Engineer: The surface our minibinder covers is a mostly helical face of a UPF0033 domain-containing protein.

The target sequence is: MIKIDVVGKDCPIPLNEFRKALRKAPTGEIIEIVGTHELSKGEIALAAEETGQEILEIDEKEGVWKIVVRKVR

The 90-residue starting binder is: STLERIERELAERLGERVKQEVPPERDTEDEIKMKMYDIGAELLAAAVAEAVAAAEAAGELTPAVRKEIHRRLLRVVLITEKYLFEKIMN

Predicted starting complex, target first:
Amino acid sequence: MIKIDVVGKDCPIPLNEFRKALRKAPTGEIIEIVGTHELSKGEIALAAEETGQEILEIDEKEGVWKIVVRKVR
Amino acid sequence: STLERIERELAERLGERVKQEVPPERDTEDEIKMKMYDIGAELLAAAVAEAVAAAEAAGELTPAVRKEIHRRLLRVVLITEKYLFEKIMN
Repeated sequence: MIKIDVVGKDCPIPLNEFRKALRKAPTGEIIEIVGTHELSKGEIALAAEETGQEILEIDEKEGVWKIVVRKVR
Repeated sequence: STLERIERELAERLGERVKQEVPPERDTEDEIKMKMYDIGAELLAAAVAEAVAAAEAAGELTPAVRKEIHRRLLRVVLITEKYLFEKIMN
């Protein structure tokens, strides 16, 4: 599992960190990313969808969101 | 439509910026991608801001419209970056 912490980071950092990790991850890998920037949350979810990955979880608690993605292609 | 114009301009600007700022002879594959991602994210943010402002001025902005704007513009960035990267590497 790859864990990415982008709490307190604004665009373009959260999306770019997610895209870098997804590129390097082997198929089947789990990527967990946590952050606080709401626009970036939406961008990451859409990037996972548009690249055909499996979103396992999207959660938010007290302003901190978490997205869990499995690389499937 | 206004969003269709913004989509077309986003693709054009991304192509222009990459041609100007990412010379293929100087950078590794990873450096090329990092520069493209930075340019793409910058232009995406500007395009989203423009499209959201237009929807707000028209009295049409809702959370659903905001999400659709992001979806369409991000798709343009992802498709355009893939195309440009393939041209650079081939």

What does that face offer?

Analyst: It has hydrophobic side chains, including target L39, L46 and A47, alongside basic R19 and R23 and acidic E43 and E50. The binder meets it with helices 2 and 3. All structures and binding outcomes here are computed predictions, with none measured.

Engineer: What happens with D38L in binder helix 2 and R75K in helix 3?

Analyst: Predicted binding is about the same, so the start remains the incumbent, our best design so far. Binder D38 hydrogen-bonds to target N16, which leucine only grazes, while K75 preserves arginine's salt bridge to target E50. Elsewhere, binder H70 gains a hydrogen bond to target E43, and binder R71 loses its bridge to target E50.

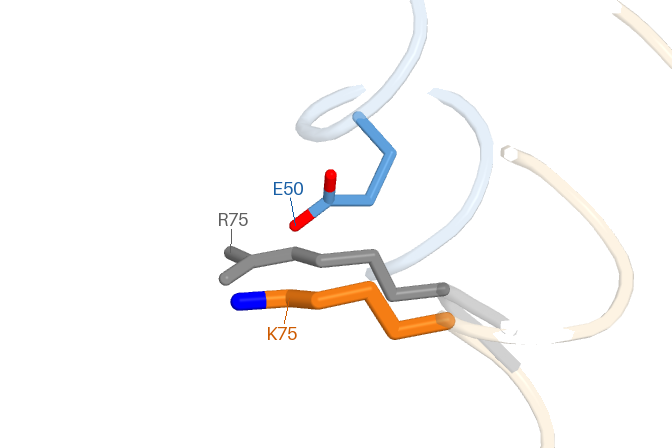
R75K is shown with the old side chain in gray, the new one in orange and target E50 in blue. Only one of the repeated predictions is pictured each time, with dashes for its possible hydrogen bonds; the discussion ignores those that don't recur across predictions.

Engineer: And H70Y with R71I, both in helix 3?

Analyst: That is a large predicted loss. Binder H70 rests against target L39, while binder R71 lies along target L46 and bridges to E49 and E50. Isoleucine cannot pair with those acids, which may contribute, but the variant has no reliable placement to inspect.

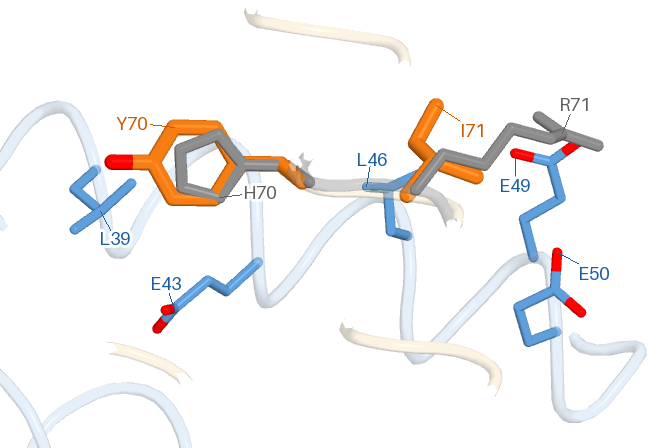
H70Y and R71I are overlaid on the incumbent's pose near target L39, L46, E49 and E50.

Engineer: What about L74R, further along that helix?

Analyst: It is predicted to weaken binding greatly. Binder L74 nestles against target E43, L46 and A47. Arginine's contacts are uncertain, but a long, charged side chain probably suits this largely nonpolar spot poorly, even with a glutamate nearby.

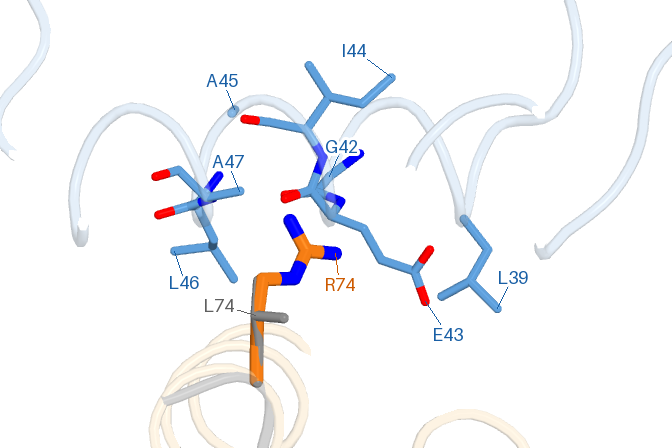
L74R is overlaid on the incumbent's pose near target E43, L46 and A47.

Engineer: Suppose H70Y comes with R71Y?

Analyst: The pair gives a predicted loss, with no dependable bound arrangement. Tyrosine could cover target L46, but it lacks the charge that binder R71 offers target E49 and E50. Neither substitution can be blamed alone.

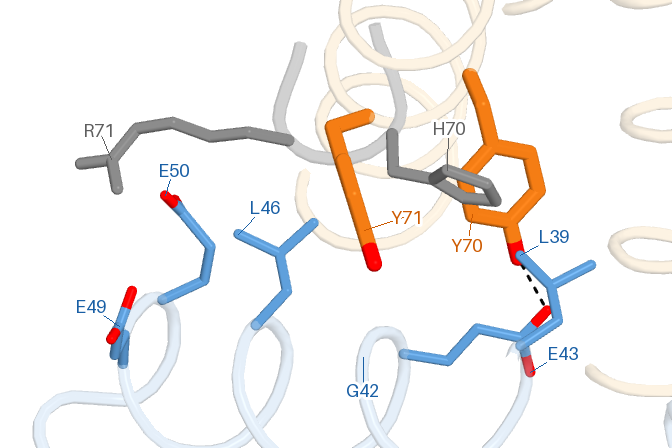
R71Y and H70Y appear with target L39, E43, L46, E49 and E50.

Engineer: How does A41E in helix 2 fare with H70Y?

Analyst: Predicted binding falls sharply. The small binder A41 sits against target P12, where glutamate's size and charge may be hard to accommodate. That is an inference, since the variant's position is unresolved.

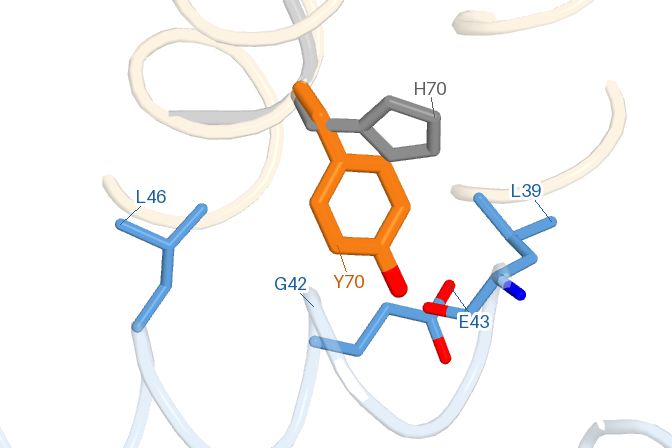
H70Y is superimposed on the incumbent's pose beside target L39, E43 and L46.

Engineer: What does E81W do in helix 3?

Analyst: It brings a large predicted loss. Binder E81 forms a salt bridge with target R19. The new contacts cannot be trusted, but tryptophan has no negative charge to continue that pairing.

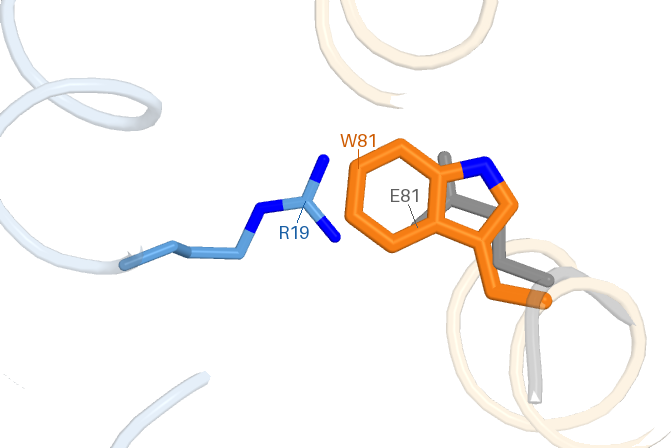
E81W is overlaid on the incumbent's pose beside target R19.

Engineer: And K33F in helix 2, together with H70Y?

Analyst: Predicted binding is essentially unchanged, and the incumbent stays. Binder F33 still touches target R23, without lysine's like charge. Binder Y70 contacts target L39 and E43, hydrogen-bonding to the latter, while binder R71 loses its bridge to target E50. Tyrosine is tolerated here, which casts suspicion on its partners in the earlier pairs.

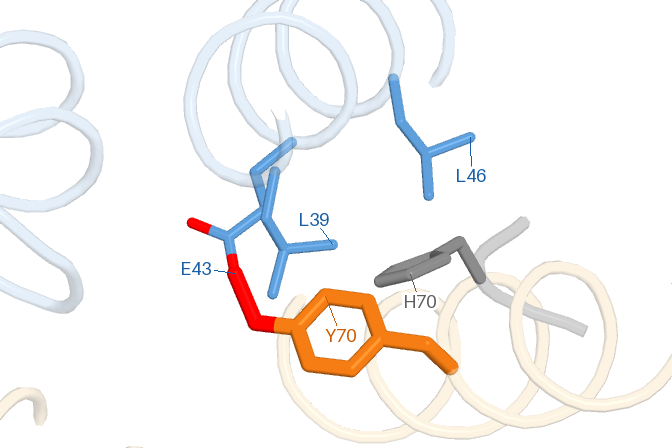
H70Y appears with target L39, E43 and L46.

Engineer: What about D30P in helix 2 with R71K?

Analyst: Together they are predicted to weaken binding. Proline removes the charge that pairs binder D30 with target R23 and may disturb the helix. Lysine retains binder R71's charge but has less reach. Without a credible pose, either explanation remains possible.

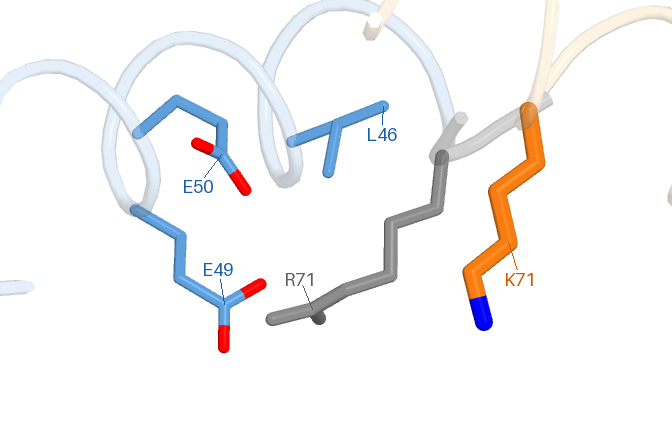
R71K is shown with target L46, E49 and E50.

Engineer: How about M34I and A41V, both in helix 2?

Analyst: The result is a predicted loss. Binder M34 leans on target K20, and binder A41 on target P12. Both replacements branch close to the backbone, which may hinder helix formation or packing, though their contacts are unclear.

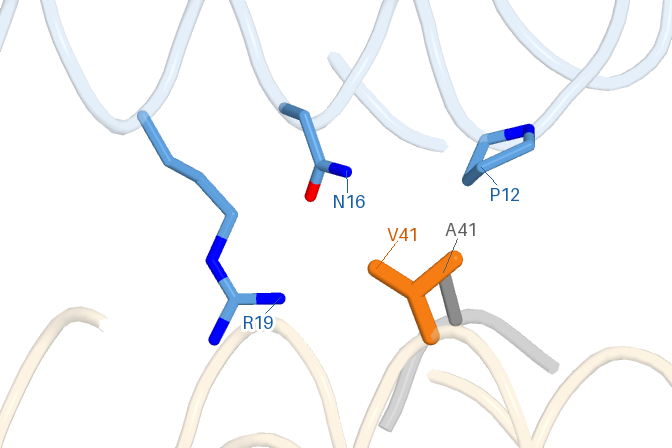
A41V appears with target P12, N16 and R19.

Engineer: And L44S in the same helix?

Analyst: Binding is predicted to weaken. Binder L44 only brushes target E43, and the variant cannot be placed reliably, so contacts do not explain this. Leucine might support the binder's own fold.

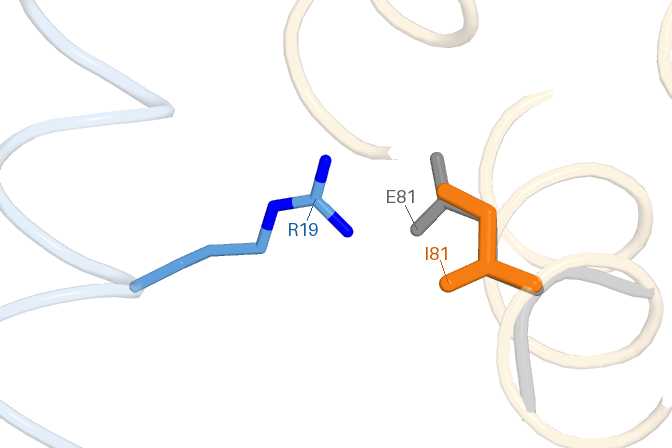
E81I is overlaid on the incumbent's pose beside target R19.

Engineer: Taking E81I and L44S as separate variants of the start, how does E81I compare?

Analyst: E81I gives a large predicted loss, where L44S gives a plain one. Isoleucine cannot maintain the salt bridge to target R19, and no trustworthy pose emerges. With tryptophan faring similarly at binder position 81, the missing charge is the likely common cause.

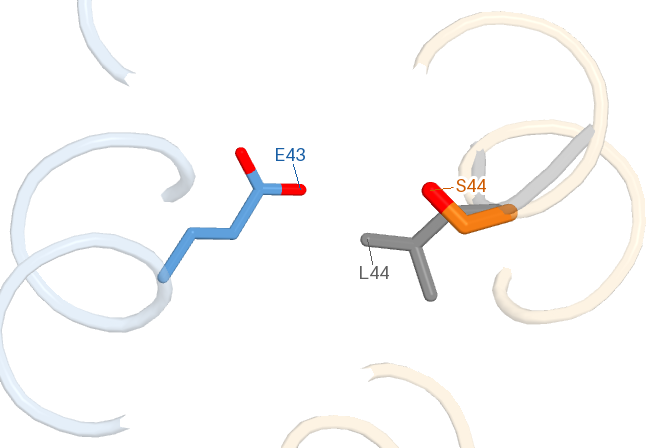
L44S is overlaid on the incumbent's pose beside target E43.

Engineer: What does H70K do alone?

Analyst: It produces a predicted loss. A flexible, charged lysine may cover target L39 less well than the ring of binder H70, although the new geometry is uncertain.

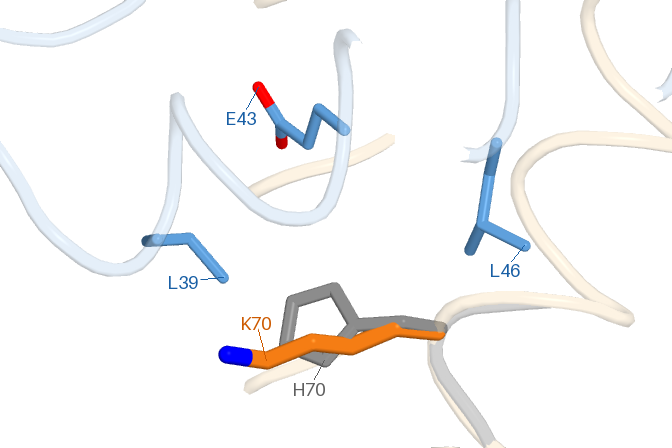
H70K is superimposed on the incumbent's pose near target L39, E43 and L46.

Engineer: What about R71T with I79R, both in helix 3?

Analyst: That is a large predicted gain, and the variant becomes the incumbent. Binder T71 gives up arginine's bridges to target E49 and E50 and only skims L46. Binder I79 has no consistent target contact, whereas R79 lies against target E50 and forms a salt bridge with it.

The pose also shifts. Binder M34 moves from target K20 to R23, binder R66 reaches target L39, and binder H70 meets target C11. Binder K33 escapes its close charge opposition with target R23, while binder D38 loses its hydrogen bond to target N16. Relocating the positive charge may allow a better overall fit, but neither substitution is tested alone.

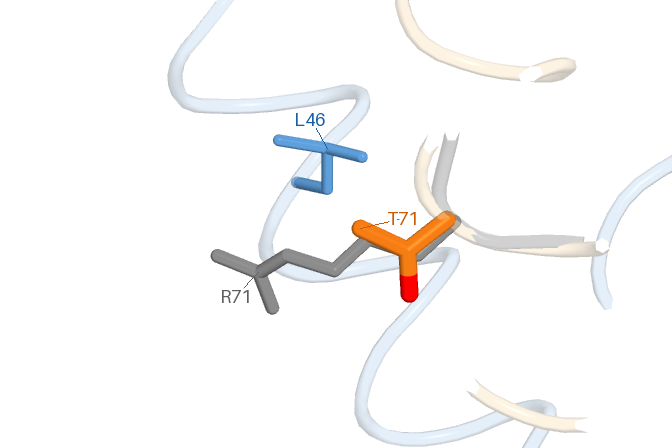
R71T is shown near target L46, with the old binder overlaid on the new pose.

Engineer: With those carried forward, what does Y37G do in helix 2?

Analyst: It is predicted to strengthen binding and joins the incumbent. In the shifted pose, binder Y37 rests on target R23, while glycine scarcely reaches target R19 or R23. Binder D38 now bridges to target R23, and binder M34 adds contact with target K24. Some packing goes: binder K33 with target R23, binder L78 with target L46, and binder R79 with target E50. Glycine usually destabilizes helices, but removing the ring may let its neighbors settle closer.

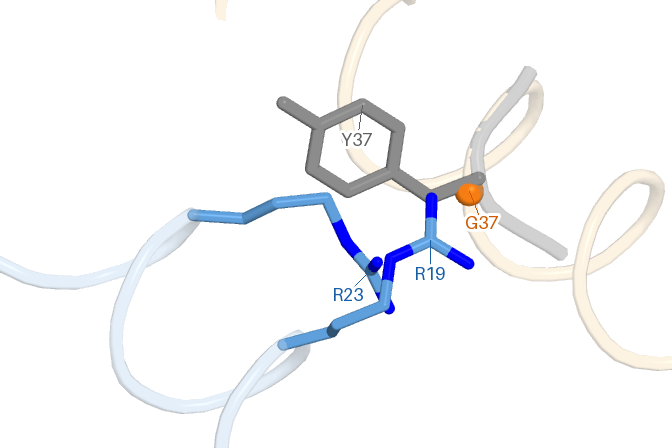
Y37G appears with target R19 and R23.

Engineer: And R13K in helix 1?

Analyst: Predicted binding holds level, so the substitution is not kept. Neither residue at binder position 13 makes a lasting target contact, and both are positively charged.

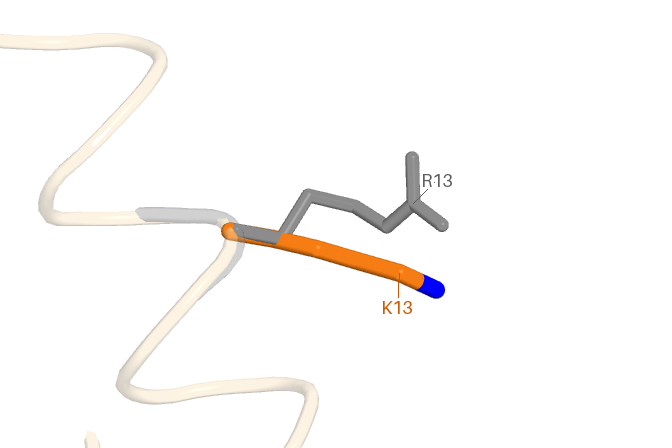
R13K is shown with no target residue close enough to draw.

Engineer: How do M34W and H70W fare together?

Analyst: They are predicted to weaken binding substantially. Binder W34 retains methionine's contact with target K24 but loses R23. Binder W70 touches target C11, L39 and E43, yet lacks the hydrogen bond to E43 that histidine makes in the incumbent. Binder K67 gains contact with target L39, apparently without compensating.

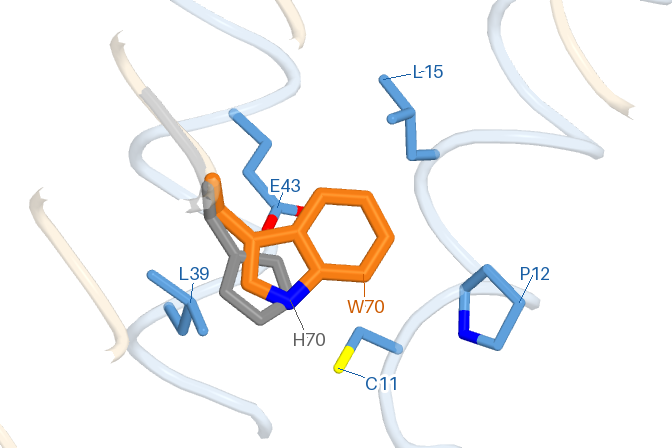
H70W appears with target C11, P12, L15, L39 and E43.

Engineer: What about A41L?

Analyst: The predicted loss is large. Binder A41 now only grazes target N16 and R19, whereas leucine presses against both, and binder M34 loses contact with target R23. The added bulk may prop helix 2 away, consistent with the earlier pairs containing glutamate or valine here.

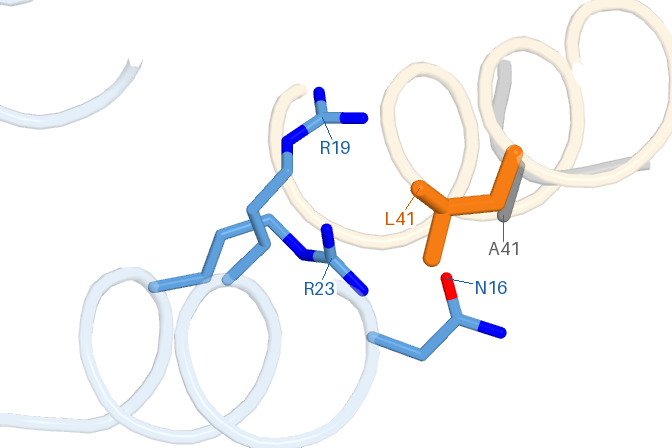
A41L is shown with target N16, R19 and R23.

Engineer: And L74R with R75K?

Analyst: Predicted binding drops steeply, leaving no convincing pose. Binder L74 sits against target L15, E43 and L46, and binder R75 bridges to target E50. Lysine conserves that charge, so L74R is the likelier cause, given its effect alone on the start.

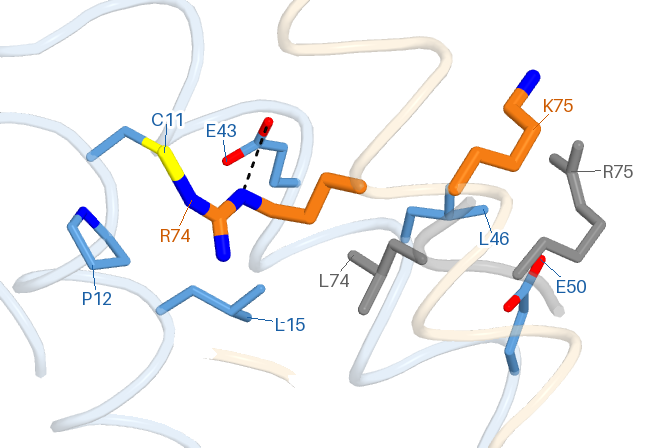
L74R and R75K appear with target L15, E43, L46 and E50.

Engineer: What happens with L44E and H70I?

Analyst: They give a large predicted loss. Binder L44 lightly touches target L15, while glutamate puts a negative charge near target E43. Binder I70 contacts target L39 and E43 but loses histidine's hydrogen bond and its contact with target C11. Binder K67 replaces R66 against target L39, and binder L78 gains contact with target R19. Repulsion and the missing hydrogen bond could both contribute.

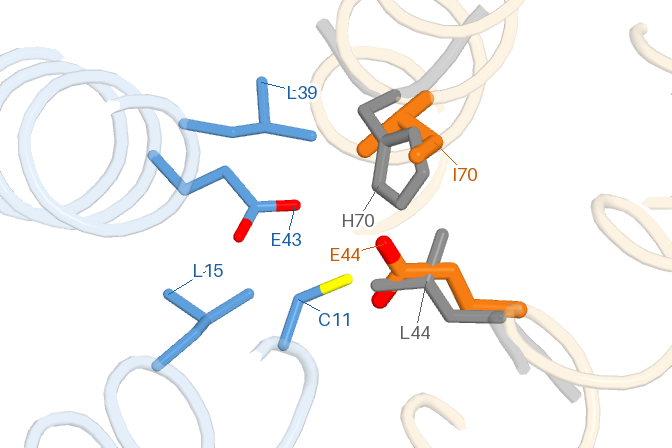
H70I and L44E are shown with target C11, L15, L39 and E43.

Engineer: Which design comes out best overall?

Analyst: The incumbent carrying Y37G, R71T and I79R, with a large predicted gain over the start and a confidently modelled interface.

Its sequence is: STLERIERELAERLGERVKQEVPPERDTEDEIKMKMGDIGAELLAAAVAEAVAAAEAAGELTPAVRKEIHTRLLRVVLRTEKYLFEKIMN

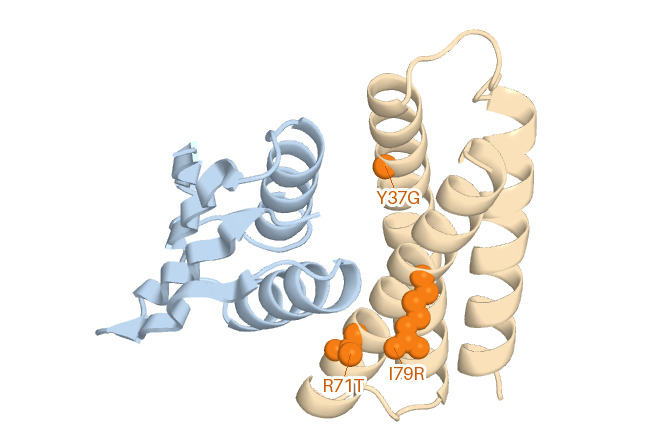
The final complex shows the target in pale blue and the binder in pale orange, with orange spheres marking side chains that differ from the start.

Engineer: So what does this target want from a binder?

Analyst: The predictions favor a hydrophobic center flanked by complementary charges. On binder helix 3, L74 covers target L15, E43 and L46, while binder L78 meets target A47 and E50. Binder H70 supplies a compact ring against target C11 and L39 plus a hydrogen bond to E43, and binder R66 also covers target L39. Basic binder R75 and R79 pair with target E50, and acidic binder E81 with target R19.

On helix 2, they favor small residues at binder positions 37 and 41, apparently leaving room for binder D38 to pair with target R23 and flexible binder M34 to span target R23 and K24. They argue against arginine at binder position 74, hydrophobic replacements at 81, bulk at 41, polar residues at 44, and lysine at 70. Tryptophan and isoleucine at 70 are also suspect, though both appear only alongside another substitution.